# A nanobody against UPF0215 protein A3K78_06860: design review

The starting design is a nanobody, a single antibody domain, posed against UPF0215 protein A3K78_06860 from Candidatus Bathyarchaeota. Its long third loop (CDR3) does most of the reaching, while CDR2 and two framework residues close in from the side.

Target sequence: MSLLSLVGVEDGSFEAFKPGQSTLLCAVLMIGDRVETLRLGRITVDGRDAMDVLLSMLVNTRCDAVILGGVSFAGFNVVDPHRLSDELGVPVIVSSGDRPDSASVLNALKTHFSDWEDRWTPIARLGDVYSVTTKTGSPPVFFEVVKESKAWAESVLRSSSSLTRIPEPVRVAGIVARGLTRSA

Starting binder sequence: EVQLVESGGGLVRAGGSLRLSCAASLRSPDLRIDAMGWFRQDPGKEREFVAAIRWSSGSTSYPDSVKGRFTISKDNARNAVYLQMNNLKPEDTAVYYCAVLVKRGNSKLPVQYWGQGTQVTVSS

The two are predicted to dock like this:
């Protein structure tokens, strides 16, 4: 069995309704169940810097794929999975615990952001949403995939899930990011 | 799919107190409140953040202009928040708006909804 090297990406905690605050973005490289590298970056809540910060965090990182915990980090700070895939030269999987509600997202963007089109465009470019059961007895994980097949992404999601239905690189990245930003 | 009902505004003399209430009605059982809060707006000015409470942690946030005078609290059973406003000043006169951030299930993309606003007037 060939072990894949996978990067998982998640964001930290932040206060509600406080525009312009910062939080963390965390990227964790795992090979099998072993954490190899951890990278952190600071991003702006509802800002436009998550894409560039993530690219900077992953410069010179070699991996077989990136798994994103959604495309929206720190609120509506959007990462473009197609651009990420192109720049890193690897497949990108976007994973979610619930089916995306694109109509609600678009409405929220139009209501609250004058630059809503720029934020929406990467979301609109994502293709079909698929689902896969990664842990028996748990709800399915929903995903989109860039630069690889549905079947390949299903295999990656199943094989990278262990303790929960969530892929381990994403689960670990979330624990780190939220643990470091939960304030007293 | 989300409705906010505000109440408790009115006219009060400087130094007095008011308690604003806001209840959220969620149409679907898979919707969850992520946070609720209050903003205020004077005519001709930008809307100002007043208070927020994160639903899961109970963590609160306030700007310096109201810290120590205003307290936000929540009632999970009623999906409601309250703003206790003490030692009111004429500068606190504004329309106060309730806001809620709502998520579907485990989604990371909250949707914000506004109430219609309630007038608070503080006379000298």
């Amino acid at each position: 069995m060939s072990l894949l090297s996978l990067v998982g990406v998640e964001d930290g905690s932040f206060e509600a309704f406080k525009p312009g605050q910062s939080t963390l973005l965390c990227a964790v490289l795992m090979i099998g169940d072993r954490v190899e590298t951890l990278r952190l970056g600071r991003i702006t809540v509802d800002g436009r810097d998550a894409m560039d910060v993530l690219l900077s965090m992953l410069v010179n990182t070699r991996c077989d794929a990136v798994i994103l915990g959604g495309v929206s980090f720190a609120g509506f700070n959007v990462v473009d999975p197609h651009r990420l895939s192109d720049e890193l030269g690897v497949p990108v999987i976007v994973s979610s615990g619930d089916r995306p509600d694109s109509a609600s997202v678009l409405n929220a963007l139009k209501t609250h952001f004058s630059d809503w089109e720029d934020r929406w465009t990467p979301i609109a470019r994502l293709g079909d949403v698929y689902s896969v059961t990664t842990k028996t007895g748990s709800p399915p994980v929903f995903f989109e995939v860039v630069k690889e097949s549905k079947a390949w992404a299903e295999s990656v999601l199943r094989s990278s899930s262990s303790l929960t239905r969530i892929p381990e690189p994403v689960r670990v990245a979330g624990i780190v990011a939220r643990g470091l930003t939960r304030s007293a | 799919e989300v409705q906010l009902v505000e109440s408790g505004g009115g006219l009060v003399r400087a130094g007095g107190s008011l308690r604003l209430s806001c209840a959220a009605s969620l149409r679907s059982p898979d919707l969850r409140i992520d946070a609720m809060g209050w903003f205020r707006q004077d005519p001709g000015k930008e809307r100002e953040f007043v208070a927020a409470i994160r639903w899961s942690s109970g963590s609160t946030s306030y700007p310096d202009s109201v810290k120590g005078r205003f307290t936000i609290s929540k009632d999970n059973a009623r999906n409601a928040v309250y703003l206790q406003m003490n030692n009111l000043k004429p500068e606190d006169t504004a329309v106060y708006y309730c806001a809620v951030l709502v998520k579907r299930g485990n989604s990371k993309l909250p949707v914000q909804y506004w109430g219609q606003g309630t007038q608070v007037t503080v006379s000298s």

Numbering runs sequentially along each chain, so it does not follow an antibody scheme.

The structures are computed, and so is every verdict on whether a substitution strengthens, weakens or preserves binding; nothing here was measured.

In the starting model, the target's Phe17 sits in a pocket lined by the binder's Phe39, Phe49, Ala52, Ala99, Leu101 and Gln112. Around it lie polar anchors. The binder's Arg54 hydrogen-bonds to the backbone of the target's Phe14, Arg104 forms a salt bridge with the target's Asp101, and Lys108 pairs with the target's Glu10 and Asp11. Towards the end of CDR3, Leu109 and Val111 lie against a greasier patch that includes the target's Phe76, Val105 and Ala108.

Each round below starts from the running best, which is at first this design.

## Round 1: R54T with L109F

R54T shortens a CDR2 side chain that hydrogen-bonds to the backbone of the target's Phe14 and lies against its Ala16. L109F puts an aromatic ring in CDR3 where leucine touches the target's Ser72, Phe76 and Val105.

The pair underperforms the running best in silico by a wide margin and is dropped. The model no longer places either residue with confidence, so there are no new contacts to read. Threonine is probably too short to do arginine's job, but the two changes cannot be separated here.

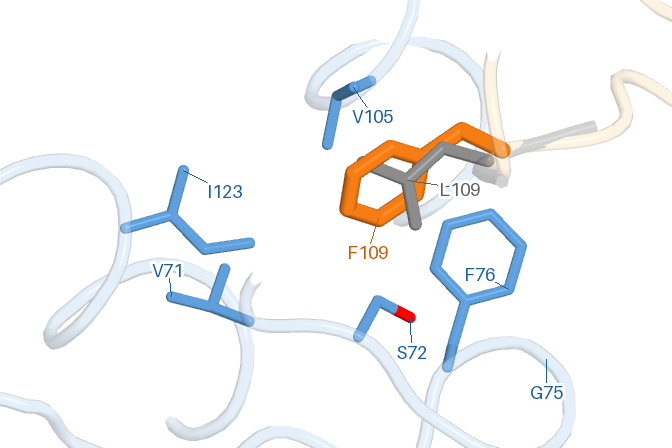
Close-up of L109F near the target's Ser72, Phe76 and Val105, with the old side chain in gray, the new one in orange and target residues in blue. Throughout, dashed lines are the polar contacts of just the one model drawn; the discussion ignores those that don't recur across predictions.

## Round 2: R54K with K108R

Both substitutions keep a positive charge. Arg54 has the role just described. Lys108, in CDR3, forms salt bridges with the target's Glu10 and Asp11 and hydrogen-bonds to the backbone of its Gly69, with the target's like-charged Arg178 close by.

The modelled interaction gets much weaker, and the running best stands. Neither new side chain settles into a reliable position. Since charge is preserved at both sites, the likely problem is the altered size and shape of the charged groups, at one site or both.

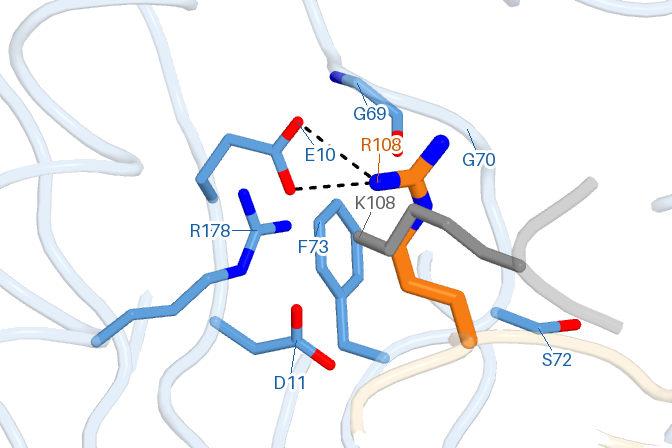
Close-up of K108R beside the target's Glu10, Asp11, Gly69 and Arg178.

## Round 3: V111L

Val111 sits late in CDR3 and touches the target's helical Ala108. Leucine keeps the side chain nonpolar and makes it larger.

V111L is predicted to strengthen binding, and it becomes the running best. Leu111 now rests on the target's Ser104. Elsewhere, the binder's Leu101 gains the target's Ala16 and Asn106 gains its Gly97, while Leu109 loses Ser72. The extra nonpolar surface plausibly helps, though these modest shifts do not fully account for the gain.

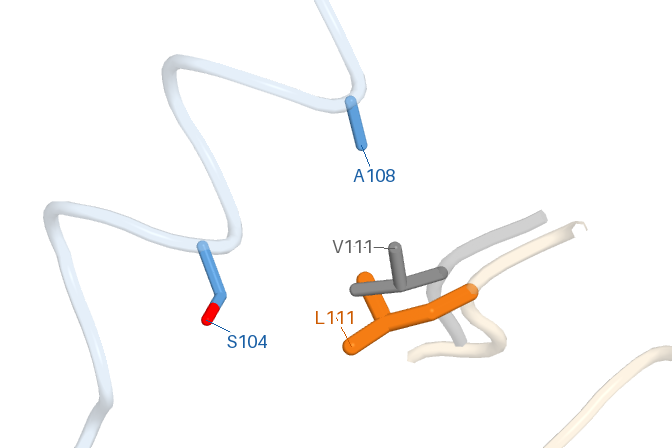
Close-up of V111L against the target's Ser104 and Ala108.

## Round 4: S107V

Ser107 is in the middle of CDR3, where its backbone, not its side chain, hydrogen-bonds to the target's Asp98. The substitution replaces a small polar side chain with a branched nonpolar one.

The variant outperforms the running best in silico and takes its place. Val107 lies against the target's Asp98, though the backbone hydrogen bond is no longer listed. Nearby, the binder's Leu109 picks up the target's Ser72 and Gly75. That broader nonpolar contact may be what pays for the lost bond.

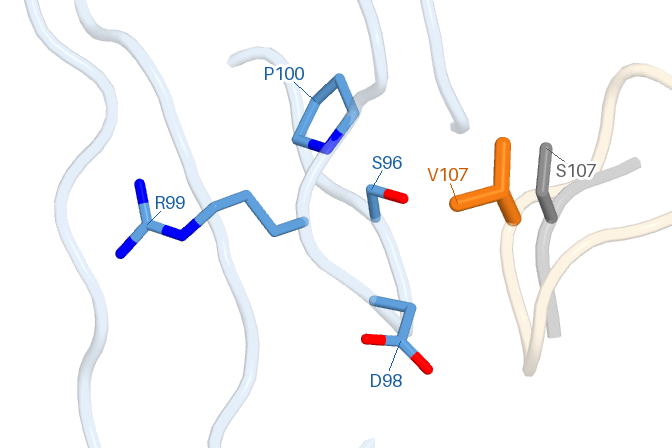
Close-up of S107V near the target's Asp98, with Ser96, Arg99 and Pro100 also drawn.

## Round 5: V100M

Val100, near the start of CDR3, comes only loosely near the target's Phe17. Methionine is also nonpolar, but longer and more flexible.

V100M is predicted to weaken binding severely, so valine stays. The model offers no dependable placement for Met100. A longer side chain may crowd the surroundings of Phe17, but with so slight a contact to begin with, the size of the drop is not really explained.

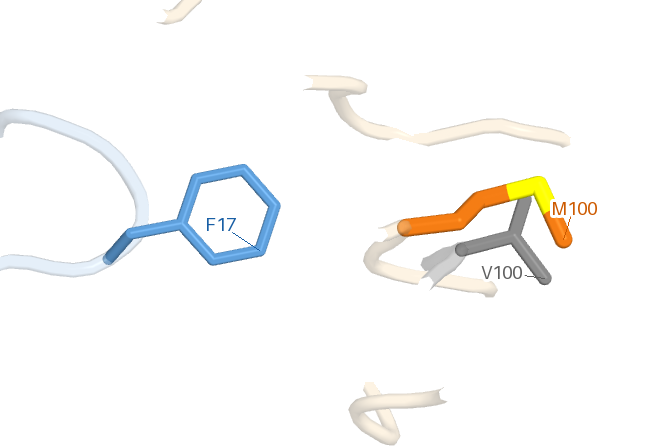
Close-up of V100M beside the target's Phe17.

## Round 6: R54N

This round tests position 54 alone. Arg54 still hydrogen-bonds to the backbone of the target's Phe14 and rests on its Ala16. Asparagine can form hydrogen bonds too, but it is much shorter and uncharged.

The modelled interaction becomes far weaker, and Arg54 is retained. Asn54 has no position the model trusts. The likely reason is reach: being able to hydrogen-bond is of little use if the side chain stops short.

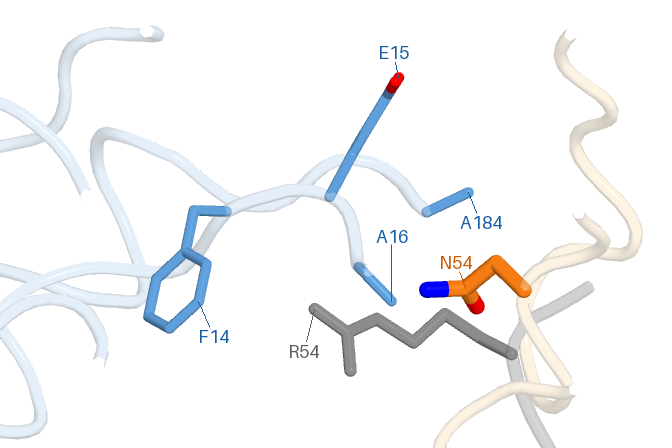
Close-up of R54N near the target's Phe14, Glu15 and Ala16.

## Round 7: R54V

The same arginine, with the same two contacts, is now replaced by valine, which is short and nonpolar and has no side-chain hydrogen bond to give.

R54V falls far behind the running best in silico and is not carried forward. Again the new residue cannot be placed confidently. Valine could in principle still touch the target's Ala16, so the loss of the polar contact with Phe14's backbone is the probable cost.

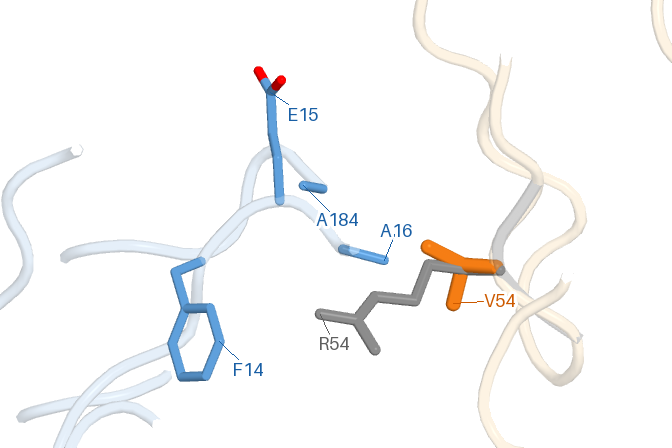
Close-up of R54V, laid onto the earlier design's pose, near the target's Phe14, Glu15 and Ala16.

## Round 8: R104K

Arg104 in CDR3 forms a salt bridge with the target's Asp101. Lysine keeps the positive charge but carries it on a differently shaped group.

Binding is predicted to weaken by a large amount, and the running best is unchanged. No trustworthy contact survives for Lys104. Opposite charge alone therefore seems insufficient here; arginine's broader charged group probably suits the site better.

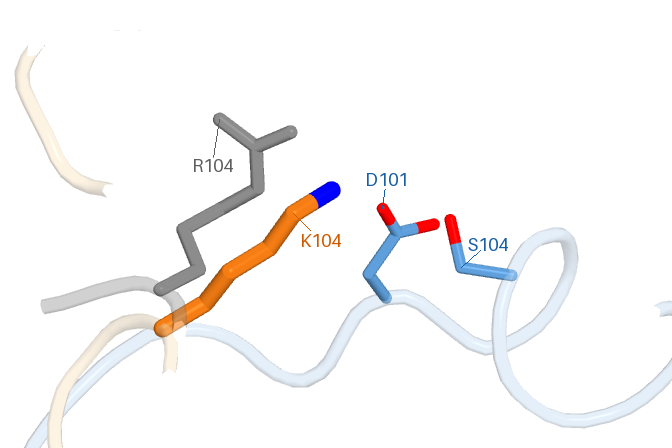
Close-up of R104K, laid onto the earlier design's pose, with the target's Asp101 and Ser104.

## Round 9: L101Y

Leu101 is a CDR3 residue that helps enclose the target's Phe17 and also touches its Ala16. Tyrosine could offer ring-to-ring contact with Phe17, at the price of more bulk and a polar hydroxyl.

The variant underperforms in silico by a wide margin; leucine remains. The model does not commit to a place for Tyr101. With Phe17 already surrounded by binder side chains, the larger ring is likely too much for the space.

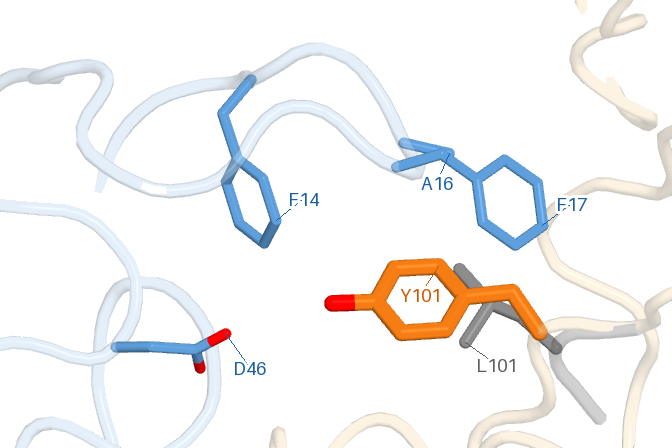
Close-up of L101Y near the target's Phe14, Ala16 and Phe17.

## Round 10: L111N

Position 111, now leucine, rests on the target's Ser104. Asparagine swaps a nonpolar side chain for a polar one of broadly similar size.

The modelled interaction gets much weaker, and Leu111 is kept. Asn111 has no confidently modelled contact. Although Ser104 is polar, the target's Phe76, Val105 and Ala108 are close by, and a polar side chain probably fits that setting poorly.

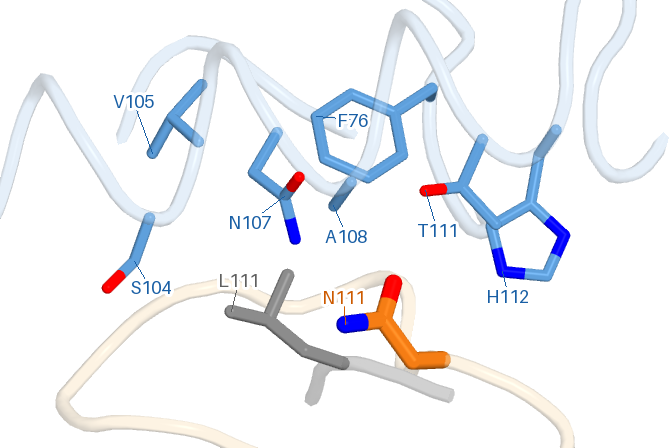
Close-up of L111N near the target's Phe76, Ser104, Val105 and Ala108.

## Round 11: M36Y with L109F

Met36, in CDR1, only skirts the target's Phe17. Leu109 lies against the target's Ser72, Gly75, Phe76 and Val105. Both positions receive an aromatic residue.

Together they are predicted to weaken binding greatly, and neither is carried forward. Tyr36 stays loosely near Phe17, and Phe109 keeps every listed neighbor except Gly75. Other contacts slip: the binder's Leu101 loses the target's Ala16, Asn106 loses Gly97, and Lys108 loses a hydrogen bond to the backbone of Ser72. Added bulk may disturb the loop, but which substitution is responsible remains open.

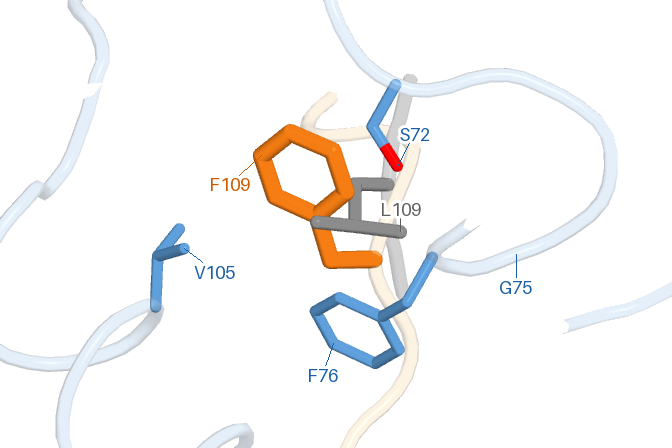
Close-up of L109F near the target's Ser72, Gly75, Phe76 and Val105.

## Round 12: L111Q

Leu111 again gives up its nonpolar contact with the target's Ser104, this time to glutamine, which is longer than asparagine but just as uncharged and polar.

L111Q trails the running best in silico by a large margin, so leucine holds its place. Gln111 cannot be positioned reliably either. As the extra length brings no rescue, polarity looks like the likelier fault.

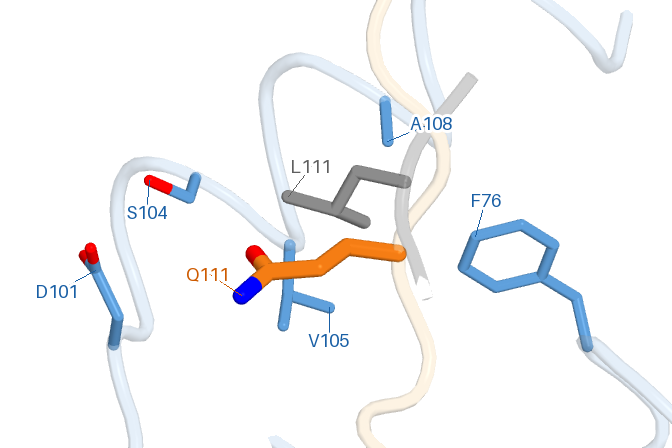
Close-up of L111Q near the target's Phe76, Ser104, Val105 and Ala108.

## Round 13: S61H with P110S

Ser61, in CDR2, hydrogen-bonds to the target's Glu15. Pro110, between Leu109 and Leu111 in CDR3, has no steady contact with the target. Histidine brings a larger ring to the first site, and serine removes proline's backbone constraint at the second.

The pair is predicted to strengthen binding and becomes the running best. His61 sits only loosely near the target's Glu15 and Lys18, and Ser110 grazes its Phe76. The clearer gain is at Leu111, which now reaches the target's Val105 and Ala108, while Lys108 loses its hydrogen bond to Ser72's backbone. A loop freed from proline might allow this, but the two substitutions were never tested apart.

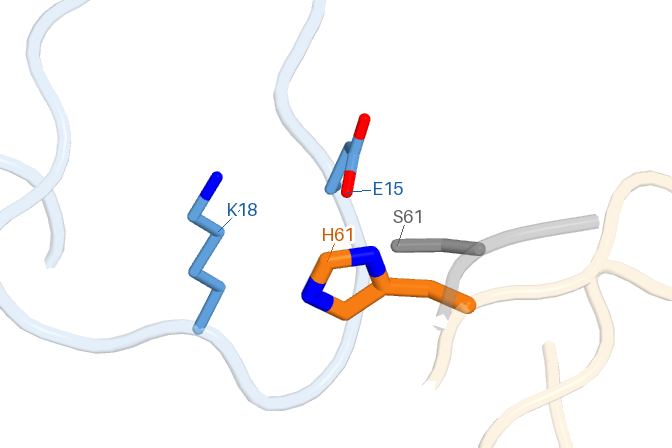
Close-up of S61H near the target's Glu15 and Lys18.

## Round 14: R104N

Arg104 still holds its salt bridge with the target's Asp101. Asparagine is shorter and has no charge.

The modelled interaction weakens sharply, and arginine stays. Asn104 hovers near the target's Asp101, Ser104 and Val105 without a firm contact to any of them. Losing the charge pairing with Asp101 is the simplest explanation.

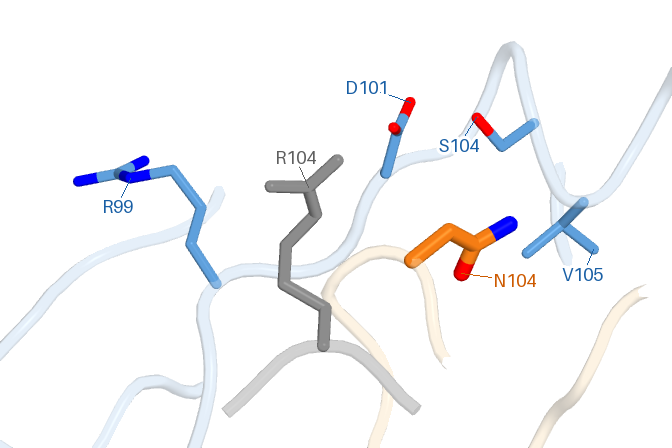
Close-up of R104N near the target's Asp101, Ser104 and Val105.

## Round 15: K108L

Lys108 forms salt bridges with the target's Glu10 and Asp11 and hydrogen-bonds to Gly69's backbone. Leucine can do neither.

K108L is predicted to weaken binding by a wide margin, and it is set aside. Leu108 lies on the target's Gly75 instead, and the binder's Asn106, Leu109 and Leu111 lose contacts with Gly97, Gly75 and Val105 respectively. A nonpolar side chain probably cannot repay the two acidic residues left unpaired.

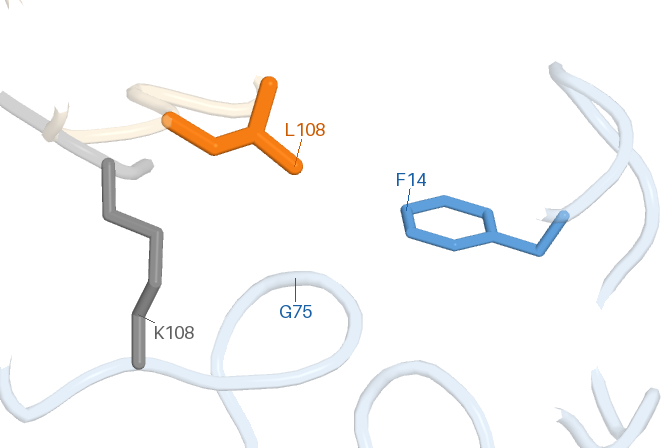
Close-up of K108L, with the old binder laid onto the new pose, near the target's Phe14 and Gly75.

## Round 16: R54N with K108D

Two anchors change together: Arg54, on Phe14's backbone and Ala16, and Lys108, on the target's Glu10, Asp11 and Gly69. Aspartate reverses the charge at 108.

The double variant falls far short of the running best in silico. Neither residue has a confident placement. Aspartate facing two acidic residues should repel them, and R54N already did badly alone, so the separate effect of K108D cannot be sized.

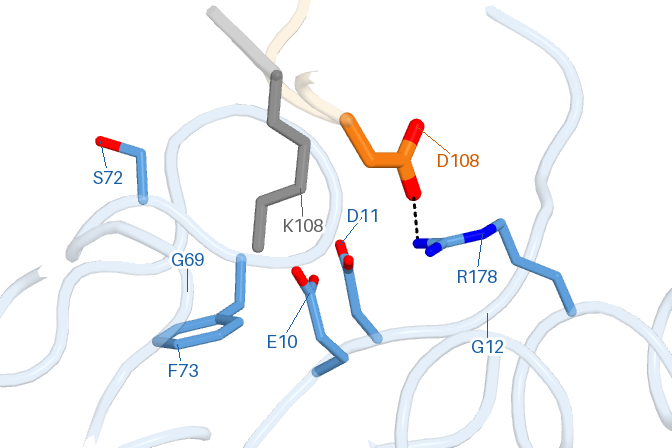
Close-up of K108D near the target's Glu10, Asp11, Gly69 and Arg178.

## The resulting design

The overall best is the design from round 13, which carries S61H, S107V, P110S and V111L. It far outperforms the starting design in silico, though its modelled interface is only moderately confident.

Final binder sequence: EVQLVESGGGLVRAGGSLRLSCAASLRSPDLRIDAMGWFRQDPGKEREFVAAIRWSSGSTHYPDSVKGRFTISKDNARNAVYLQMNNLKPEDTAVYYCAVLVKRGNVKLSLQYWGQGTQVTVSS

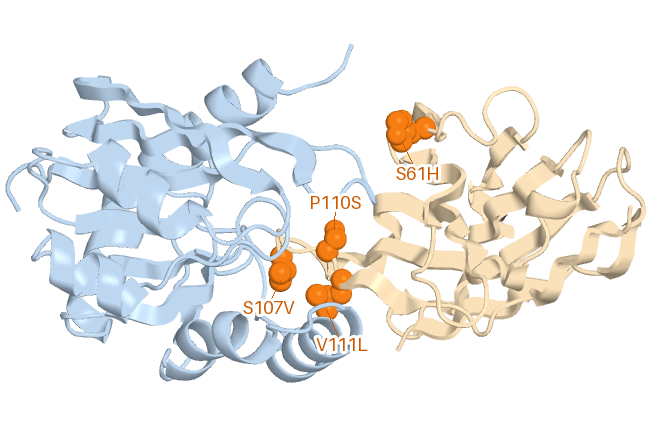
The whole final complex, with the target in pale blue, the binder in pale orange and the side chains that differ from the start as orange spheres.

## What this target wants from a binder

The predictions favor a nonpolar enclosure for the target's Phe17, built from the binder's Phe39, Phe49, Ala52, Ala99 and Leu101. Enlarging that region did not pay: L101Y and V100M both did far worse.

Around this core, they favor particular charged side chains. Position 54 wants arginine; asparagine and valine failed alone, and threonine and lysine failed in pairs. Position 104 also wants arginine opposite the target's Asp101, since neither lysine nor asparagine sufficed. Position 108 wants lysine facing Glu10 and Asp11. Leucine failed there alone, while arginine and aspartate failed only alongside changes at 54, so their own effects are less certain.

The far end of CDR3 favors nonpolar contact. Position 111 improved with leucine and suffered with asparagine or glutamine, and position 107 improved with valine. Leucine at 109 is the safer choice, though phenylalanine was only tried in company. Histidine at 61 and serine at 110 are worth keeping as a pair until each is tested alone.